# Designing a minibinder against a Fusobacterium helix-turn-helix protein

A lone tryptophan sits between two glycines on a strand of our target, with helices on either side. The target is a helix-turn-helix type 11 domain-containing protein from Fusobacterium, possibly just one domain of it, and the binder is a 69-residue miniprotein.

Target sequence: MLYEDFINSNIALNLKKKFRNNFFSGWGKGNNINEARHNAEKSYIKNKETNTEVIYLVSNNSETILSEINAKKKKNIEIIEKLKKLNITKQNSEKLIELFKNQEKVSCANLANYLNISERTANRLLLKLEENNLAISNLIKINRGRPKKIYTFSF

Starting binder: MREPKFETIYDRGELFRFFIEITEDDRGVTIRFSVFSGPPSPAFRRVRRFLRRELRRFRRRVARRLRRR

Computed backbone of the complex, before any changes:
């Protein structure tokens, strides 16, 4: 009863939605803290090694899905279609999505290095993303000189 | 009387562990929320606060269901 209530609670999904960038998680259930911890470690390793959008609740004899990623797959398809309209290749679109998933804040230099392109080309791409409401820029103060411009996805 | 015990792990460059114990007795549903982590950080505090809030919502929902039985 409480187990089913917990599965249906969407706590793991809500946490993923709130803090969606750059984290992995695992959930374990047990009859004592040692079992719960061991099973949580199994779930965490599964999430981290597969880089999956699915979060499992692991118990001694079963795995149960706590977070479903179907809506995210559909959103990624929509993002790729928008990027295609901006003349961005499917390969580069997938790399962009992955970069912003793994890094909450992306600089022009980060993007240039990740895509193996010039910083001028990367800057043009980031400006195009911002113009189309696919990214948001922010200025970060640094101790020596002009503020540094960083970008996050707005998906 | 078997009471479910849960643990969750989050990795944002630093591993955070939260232990959750849910107890049902004649007075209702109690949630014990314990935290194991390294030095506290703003990111850790935000996650802890959010999860604690979600667990309060969960506790209220379960309590409401049990009263209808």
């Amino acid at each position: 009863m409480l187990y089913e209530d917990f599965i249906n609670s969407n706590i793991a999904l809500n946490l993923k939605k709130k803090f969606r960038n750059n984290f992995f998680s695992g959930w374990g259930k047990g009859n004592n803290i040692n079992e719960a911890r061991h099973n949580a470690e199994k779930s965490y390793i599964k999430n981290k090694e597969t880089n999956t959008e699915v979060i499992y609740l692991v118990s001694n004899n079963s795995e149960t899905i706590l977070s479903e990623i179907n809506a995210k797959k559909k959103k990624n398809i929509e993002i790729i279609e928008k990027l295609k309209k901006l003349n961005i290749t499917k390969q580069n679109s997938e790399k962009l999505i992955e970069l912003f998933k793994n890094q909450e804040k992306v600089s022009c230099a980060n993007l240039a290095n990740y895509l193996n392109i010039s910083e001028r080309t990367a800057n043009r791409l980031l400006l195009k993303l911002e113009e189309n409401n696919l990214a948001i820029s922010n200025l970060i103060k640094i101790n020596r000189g002009r503020p540094k411009k960083i970008y996050t996805f707005s998906f | 009387m078997r009471e479910p015990k849960f643990e969750t792990i989050y990795d944002r460059g630093e591993l955070f562990r939260f232990f959750i114990e849910i107890t049902e007795d004649d007075r209702g549903v109690t949630i014990r929320f314990s935290v194991f982590s390294g030095p506290p950080s703003p990111a850790f505090r935000r996650v802890r606060r959010f999860l604690r809030r979600e667990l309060r919502r969960f506790r209220r929902r379960v309590a409401r269901r049990l009263r209808r039985r």

The tryptophan is target W27. The binder's first strand pairs with the strand that carries it, while the binder's helix lies across target L2, I11, L15 and F19. All structures and binding effects here are computed predictions, and none is an experimental measurement. Each mutant is compared with the current lead, the best design up to that point.

## L51->E

Binder L51, in the helix, only grazes target I11 and W27. Glutamate here is predicted to be deleterious, and the mutant has no reliable docked position. A charge is probably hard to accommodate beside these nonpolar side chains.

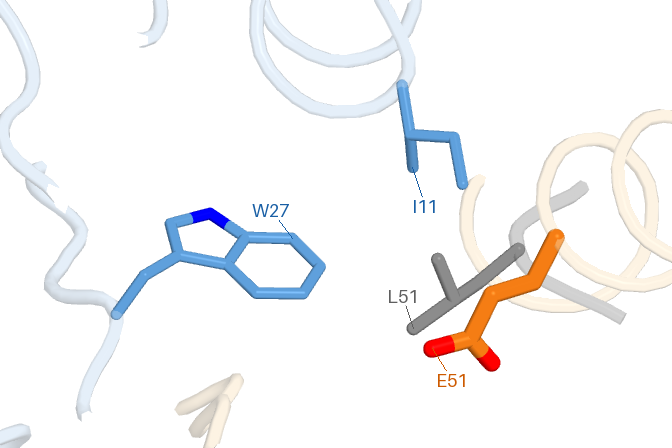
L51->E laid onto the earlier pose near target I11 and W27, with the old side chain gray, the new one orange and target residues blue. Here and below, any dashes link polar atoms that lie close in one sampled model; the text counts only contacts that most of the models share.

## K5->Y

In the first strand, binder K5 makes a backbone hydrogen bond to target G30 and rests on N32. The tyrosine mutant comes out ahead in the prediction and becomes the current lead.

Y5 only brushes target G28, K29 and A36, while binder L51 settles against W27. These light contacts do not explain the gain, though tyrosine's preference for strands may contribute.

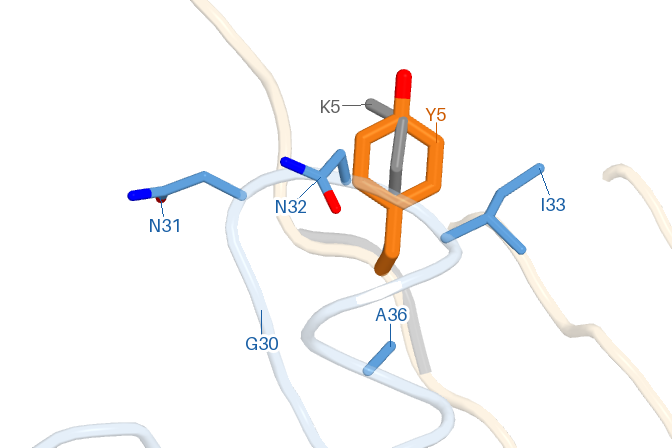
K5->Y with target G30, N31, N32, I33 and A36.

## I22->A

Binder I22, in the second strand, leans on target L2. With alanine, the modelled interface deteriorates sharply and no convincing pose emerges. A methyl group is probably too short to fill this hydrophobic spot, and the binder's own fold may suffer too.

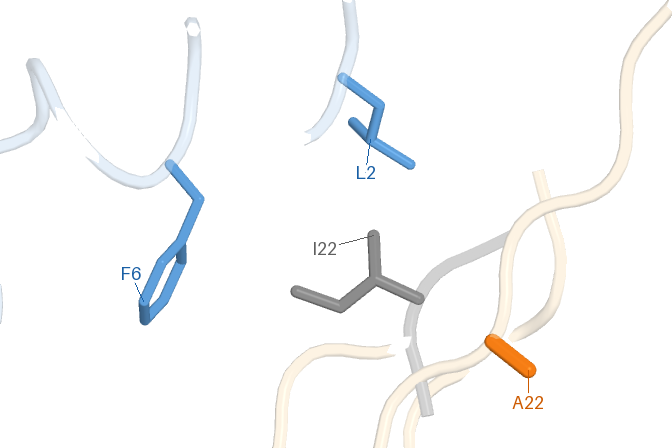
I22->A laid onto the earlier pose, beside target L2 and F6.

## F50->M

From the helix, binder F50 covers target N14, L15, K18 and F19. Methionine is predicted to be neutral, so the current lead stays. It keeps all of these contacts except N14, suggesting that a long hydrophobic side chain can stand in for the ring.

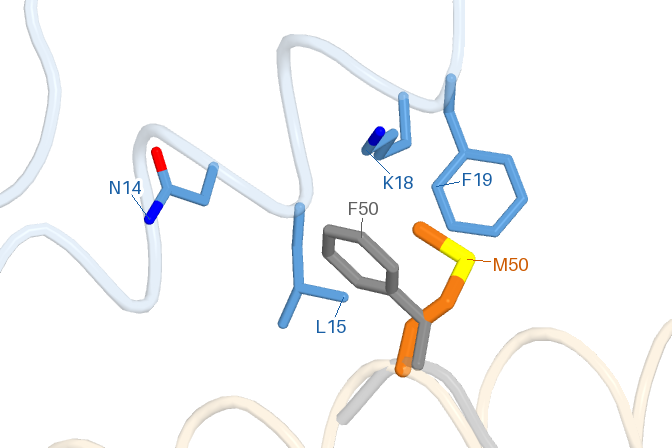
F50->M with target N14, L15, K18 and F19.

## P4->F

Binder P4 sits early in the first strand, in faint contact with target K29 and G30. The modelled interface improves with phenylalanine, and this replacement is kept alongside Y5.

F4 makes a backbone hydrogen bond to target G30 and lies against N31 and N32. Binder T8 gains a hydrogen bond to target E41, while binder R46 leaves target F19. Proline has no backbone NH, so replacing it plausibly helps the strands pair. The G30 bond originally belonged to binder position 5, which suggests that the pairing has slid by one residue since the start.

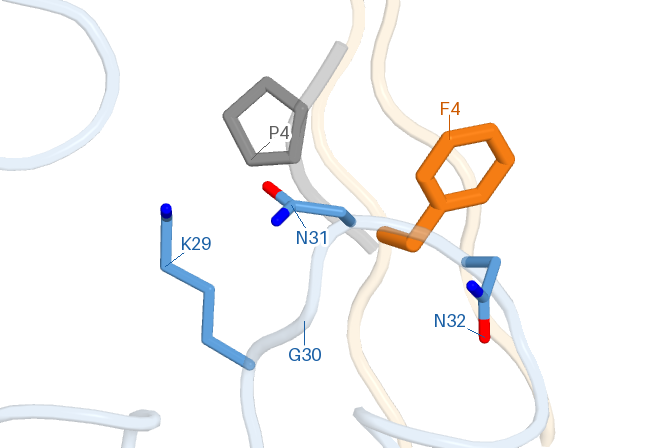
P4->F with target K29, G30, N31 and N32.

## L55->I

Binder L55, in the helix, makes only glancing contact with target I11. The isoleucine mutant is a poorer predicted binder and is dropped.

I55 is just as peripheral. Binder F4 gains target I33 and binder V29 gains target L2, but binder E3 loses L2 and binder L51 loses W27. Isoleucine branches close to the backbone, which may disturb how the helix sits.

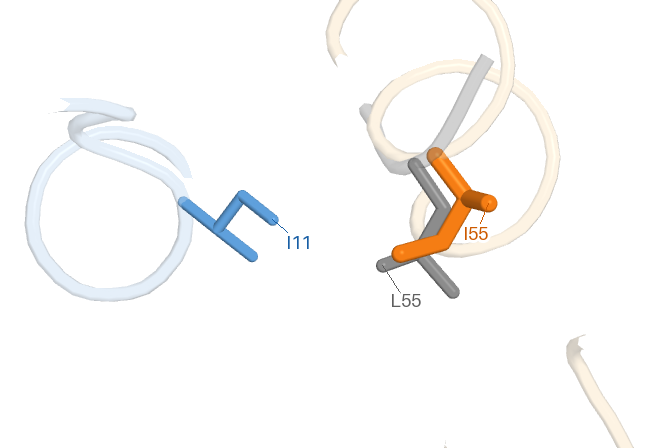
L55->I beside target I11.

## E3->L

Binder E3, at the start of the first strand, lies against target L2, Y3 and K29. Leucine comes out far behind in the prediction.

L3 merely skims target K29 and G30. Binder Y5 loses target K29 and L57, and takes over the backbone bond to G28 from binder F6. Glutamate may help hold the strands in register, perhaps through attraction to K29.

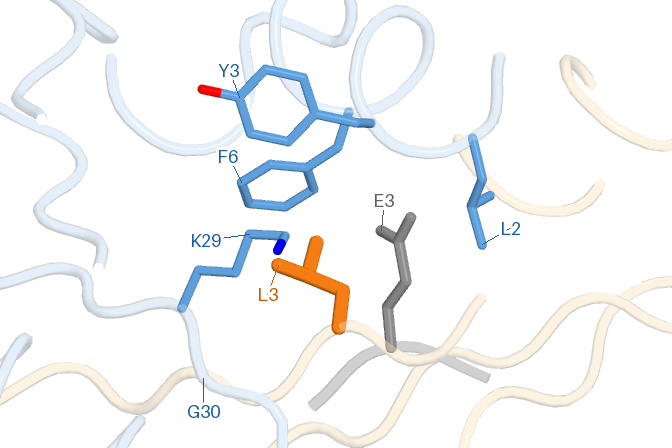
E3->L with target L2, Y3, F6, K29 and G30.

## D11->S

At the far end of the first strand, binder D11 rests on target F23. Serine is predicted to be beneficial and joins F4 and Y5 in the current lead.

S11 touches target F19, N22 and F23 only lightly. With no substantial new contact, the gain may come from removing a negative charge beside an aromatic patch.

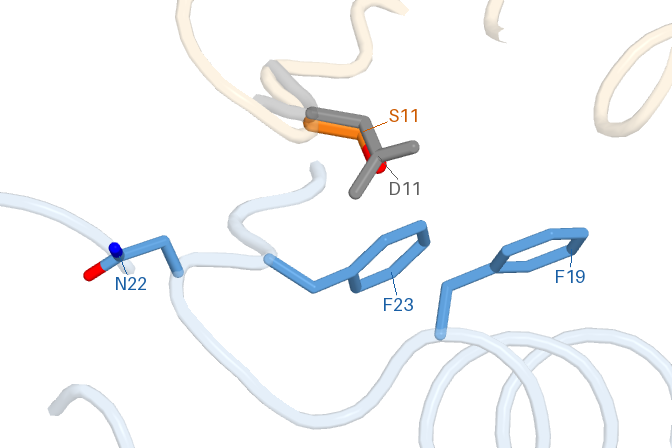
D11->S with target F19, N22 and F23.

## F19->I

Binder F19, in the second strand, contacts target I33. Isoleucine leaves the prediction about level and is not adopted. It still reaches I33, which gains binder F4 as a neighbor while losing binder F6 and F36. Either hydrophobic shape seems to serve.

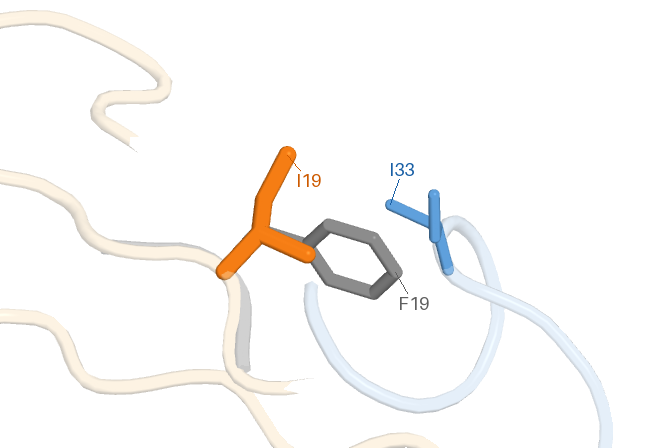
F19->I beside target I33.

## F6->K

Binder F6 makes a backbone hydrogen bond to target G28 and sets its ring against I33, A36, R37 and A40 on a target helix. Lysine is predicted to be strongly deleterious.

K6 keeps the backbone bond and most of those neighbors, but loses I33. Binder F36 also loses target I33 and R37, and binder E3 loses target L2. The likely problem is a flexible positive side chain in a largely nonpolar space next to an arginine.

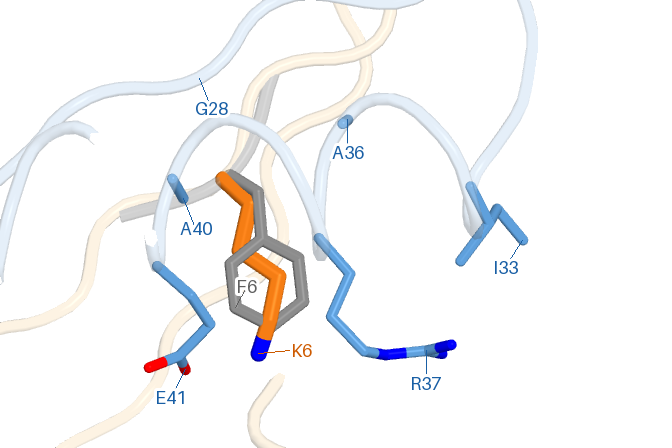
F6->K with target G28, I33, A36, R37, A40 and E41.

## T8->Y

In the first strand, binder T8 pairs with the backbone of target G26, hydrogen bonds to E41 and touches Y44. Tyrosine makes no clear difference in the prediction, so threonine stays.

Y8 retains the G26 pairing and adds contact with target A40 and a backbone hydrogen bond to S25, but gives up the hydrogen bond to E41. The gains and losses may simply cancel.

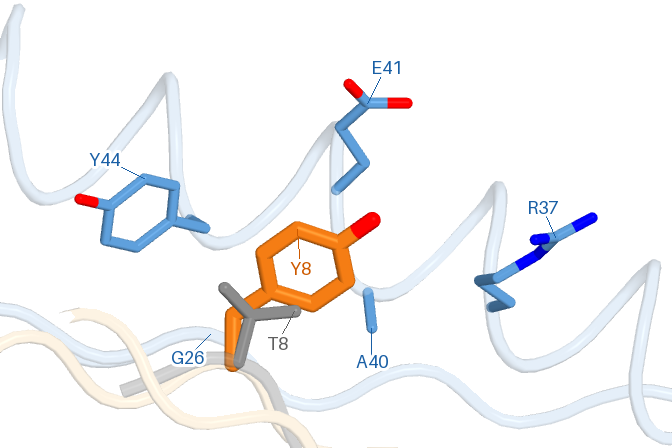
T8->Y with target G26, R37, A40, E41 and Y44, the old binder laid onto the new pose.

## F4->Y

Binder F4 holds the backbone bond to target G30 and lies on N31 and N32. The tyrosine mutant is predicted to bind about equally well and is not carried forward. Its contacts at this position are the same, so the hydroxyl apparently adds little.

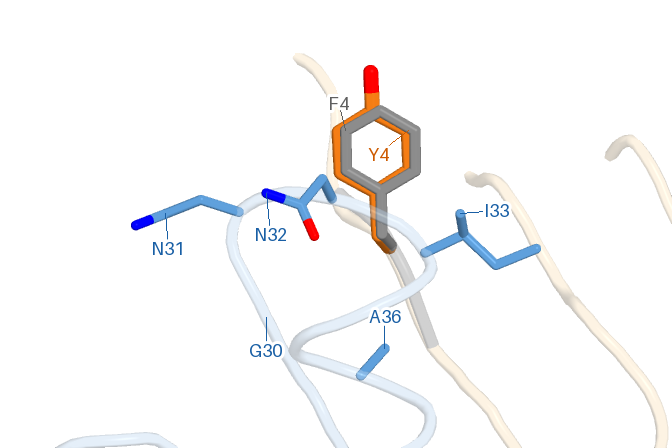
F4->Y with target G30, N31, N32, I33 and A36.

## V62->A

Late in the helix, binder V62 touches target L2 and D5. Alanine is predicted to be neutral, and the current lead is unchanged. A62 only grazes D5, while binder R65 picks up target M1 and binder F58 loses target S9. Bulk seems dispensable at this edge.

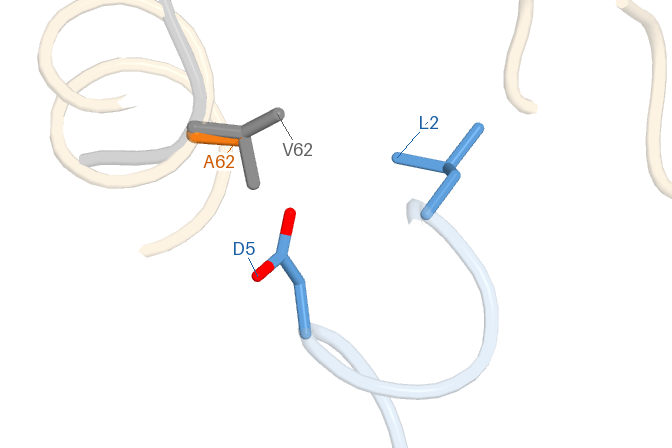
V62->A with target L2 and D5.

## S11->M

Binder S11 sits loosely near target F19, N22 and F23. With methionine the modelled interface holds steady, and serine remains. M11 makes fuller contact with both phenylalanines for no clear benefit, which fits the idea that shedding aspartate's charge matters more than filling space.

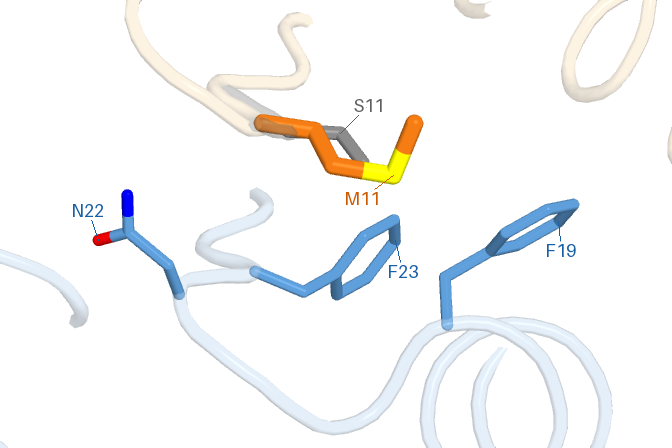
S11->M with target F19, N22 and F23.

## E7->Q

Binder E7, midway along the first strand, hydrogen bonds to target S25 and W27 and lies against the tryptophan ring. Glutamine comes out behind in the prediction.

Q7 keeps the S25 bond and the ring contact but loses the hydrogen bond to W27. A neutral amide is a weaker acceptor than a carboxylate, which could account for the drop.

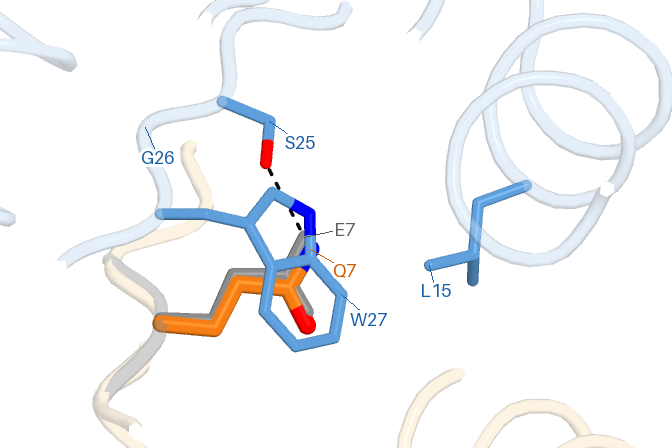
E7->Q with target L15, S25, G26 and W27.

## E7->D

Aspartate shortens the same binder side chain that links target S25 and W27. This replacement is predicted to be neutral, and E7 stays.

D7 preserves both hydrogen bonds. With either aspartate or glutamine, binder E24 replaces binder F58 against target L2, so that exchange is unlikely to explain their difference. The carboxylate appears more important than length.

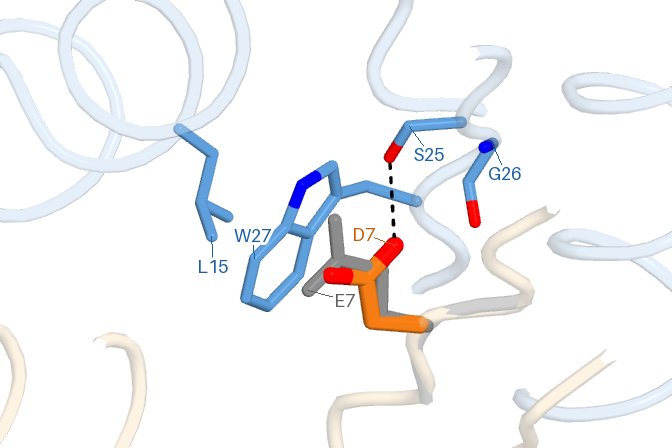
E7->D with target L15, S25, G26 and W27, the old binder laid onto the new pose.

## I9->T

Binder I9, in the first strand, rests on target F23. Threonine gives a poorer predicted binder.

T9 still meets F23, but binder E7 loses its hydrogen bond to target W27. Binder R46 also moves onto target F19, close to the like charge of K18. A smaller, more polar side chain may support this region less well.

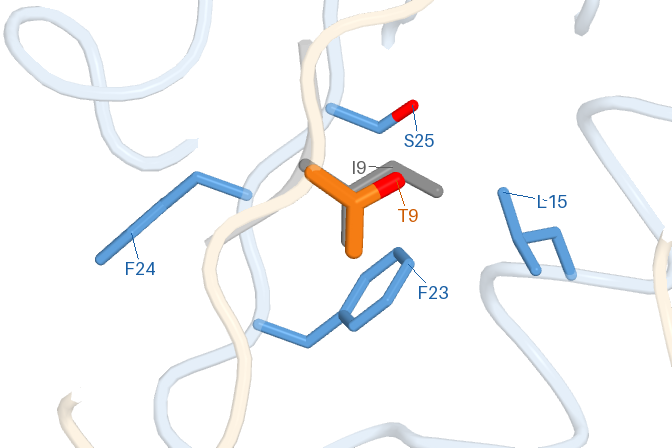
I9->T with target L15, F23, F24 and S25.

## R17->H

From the second strand, binder R17 forms a salt bridge with target E41. The modelled interface deteriorates with histidine, which makes no stable contact with the target. Shorter and mostly uncharged, it probably cannot sustain the ion pair.

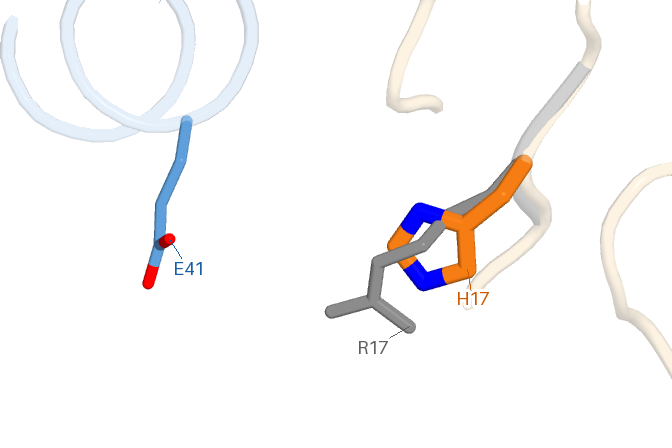
R17->H beside target E41.

## L51->R

In the current lead, binder L51 sits against target L15 and W27. Arginine is predicted to be deleterious.

R51 keeps both contacts and adds target I11, including a hydrogen bond to its backbone, while binder F58 loses target L2. Together with the glutamate mutant, this suggests that charge of either sign is costly in this nonpolar patch, even when it brings extra contacts.

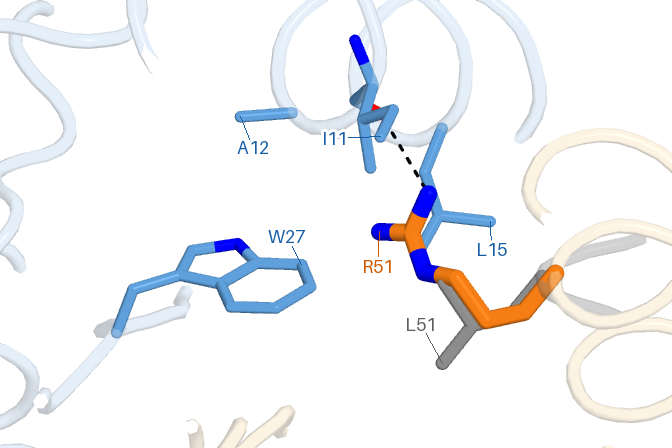
L51->R with target I11, A12, L15 and W27.

## The resulting design

The best design combines P4->F + K5->Y + D11->S. It is a far better predicted binder than the start, and its interface is modelled with confidence.

Final binder: MREFYFETIYSRGELFRFFIEITEDDRGVTIRFSVFSGPPSPAFRRVRRFLRRELRRFRRRVARRLRRR

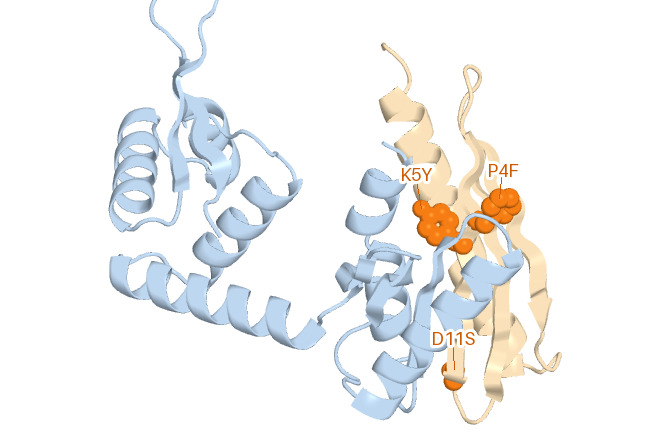
The whole final complex, with the target pale blue, the binder pale orange and side chains that differ from the start shown as orange spheres.

## What this target wants

The predictions favor a paired strand, with binder positions 4, 6, 8 and 10 bonding to the backbone of target G30, G28, G26 and F24. Along the binder strand, they favor glutamate at 3, phenylalanine or tyrosine at 4, and tyrosine at 5, which ends up against target F6, K29 and L57. Binder position 6 suits phenylalanine against the target helix, 7 a carboxylate for target S25 and W27, 9 isoleucine against target F23, and 11 an uncharged side chain.

Beyond that strand, the models favor binder R17 opposite target E41, binder I22 on target L2 and leucines at binder positions 51 and 55. Binder positions 8, 19, 50 and 62 tolerate the alternatives tried.

The predictions argue against proline at binder position 4, lysine at 6, aspartate at 11, either charge at 51 and alanine at 22. They also disfavor giving up the charged side chains at binder positions 3, 7 and 17.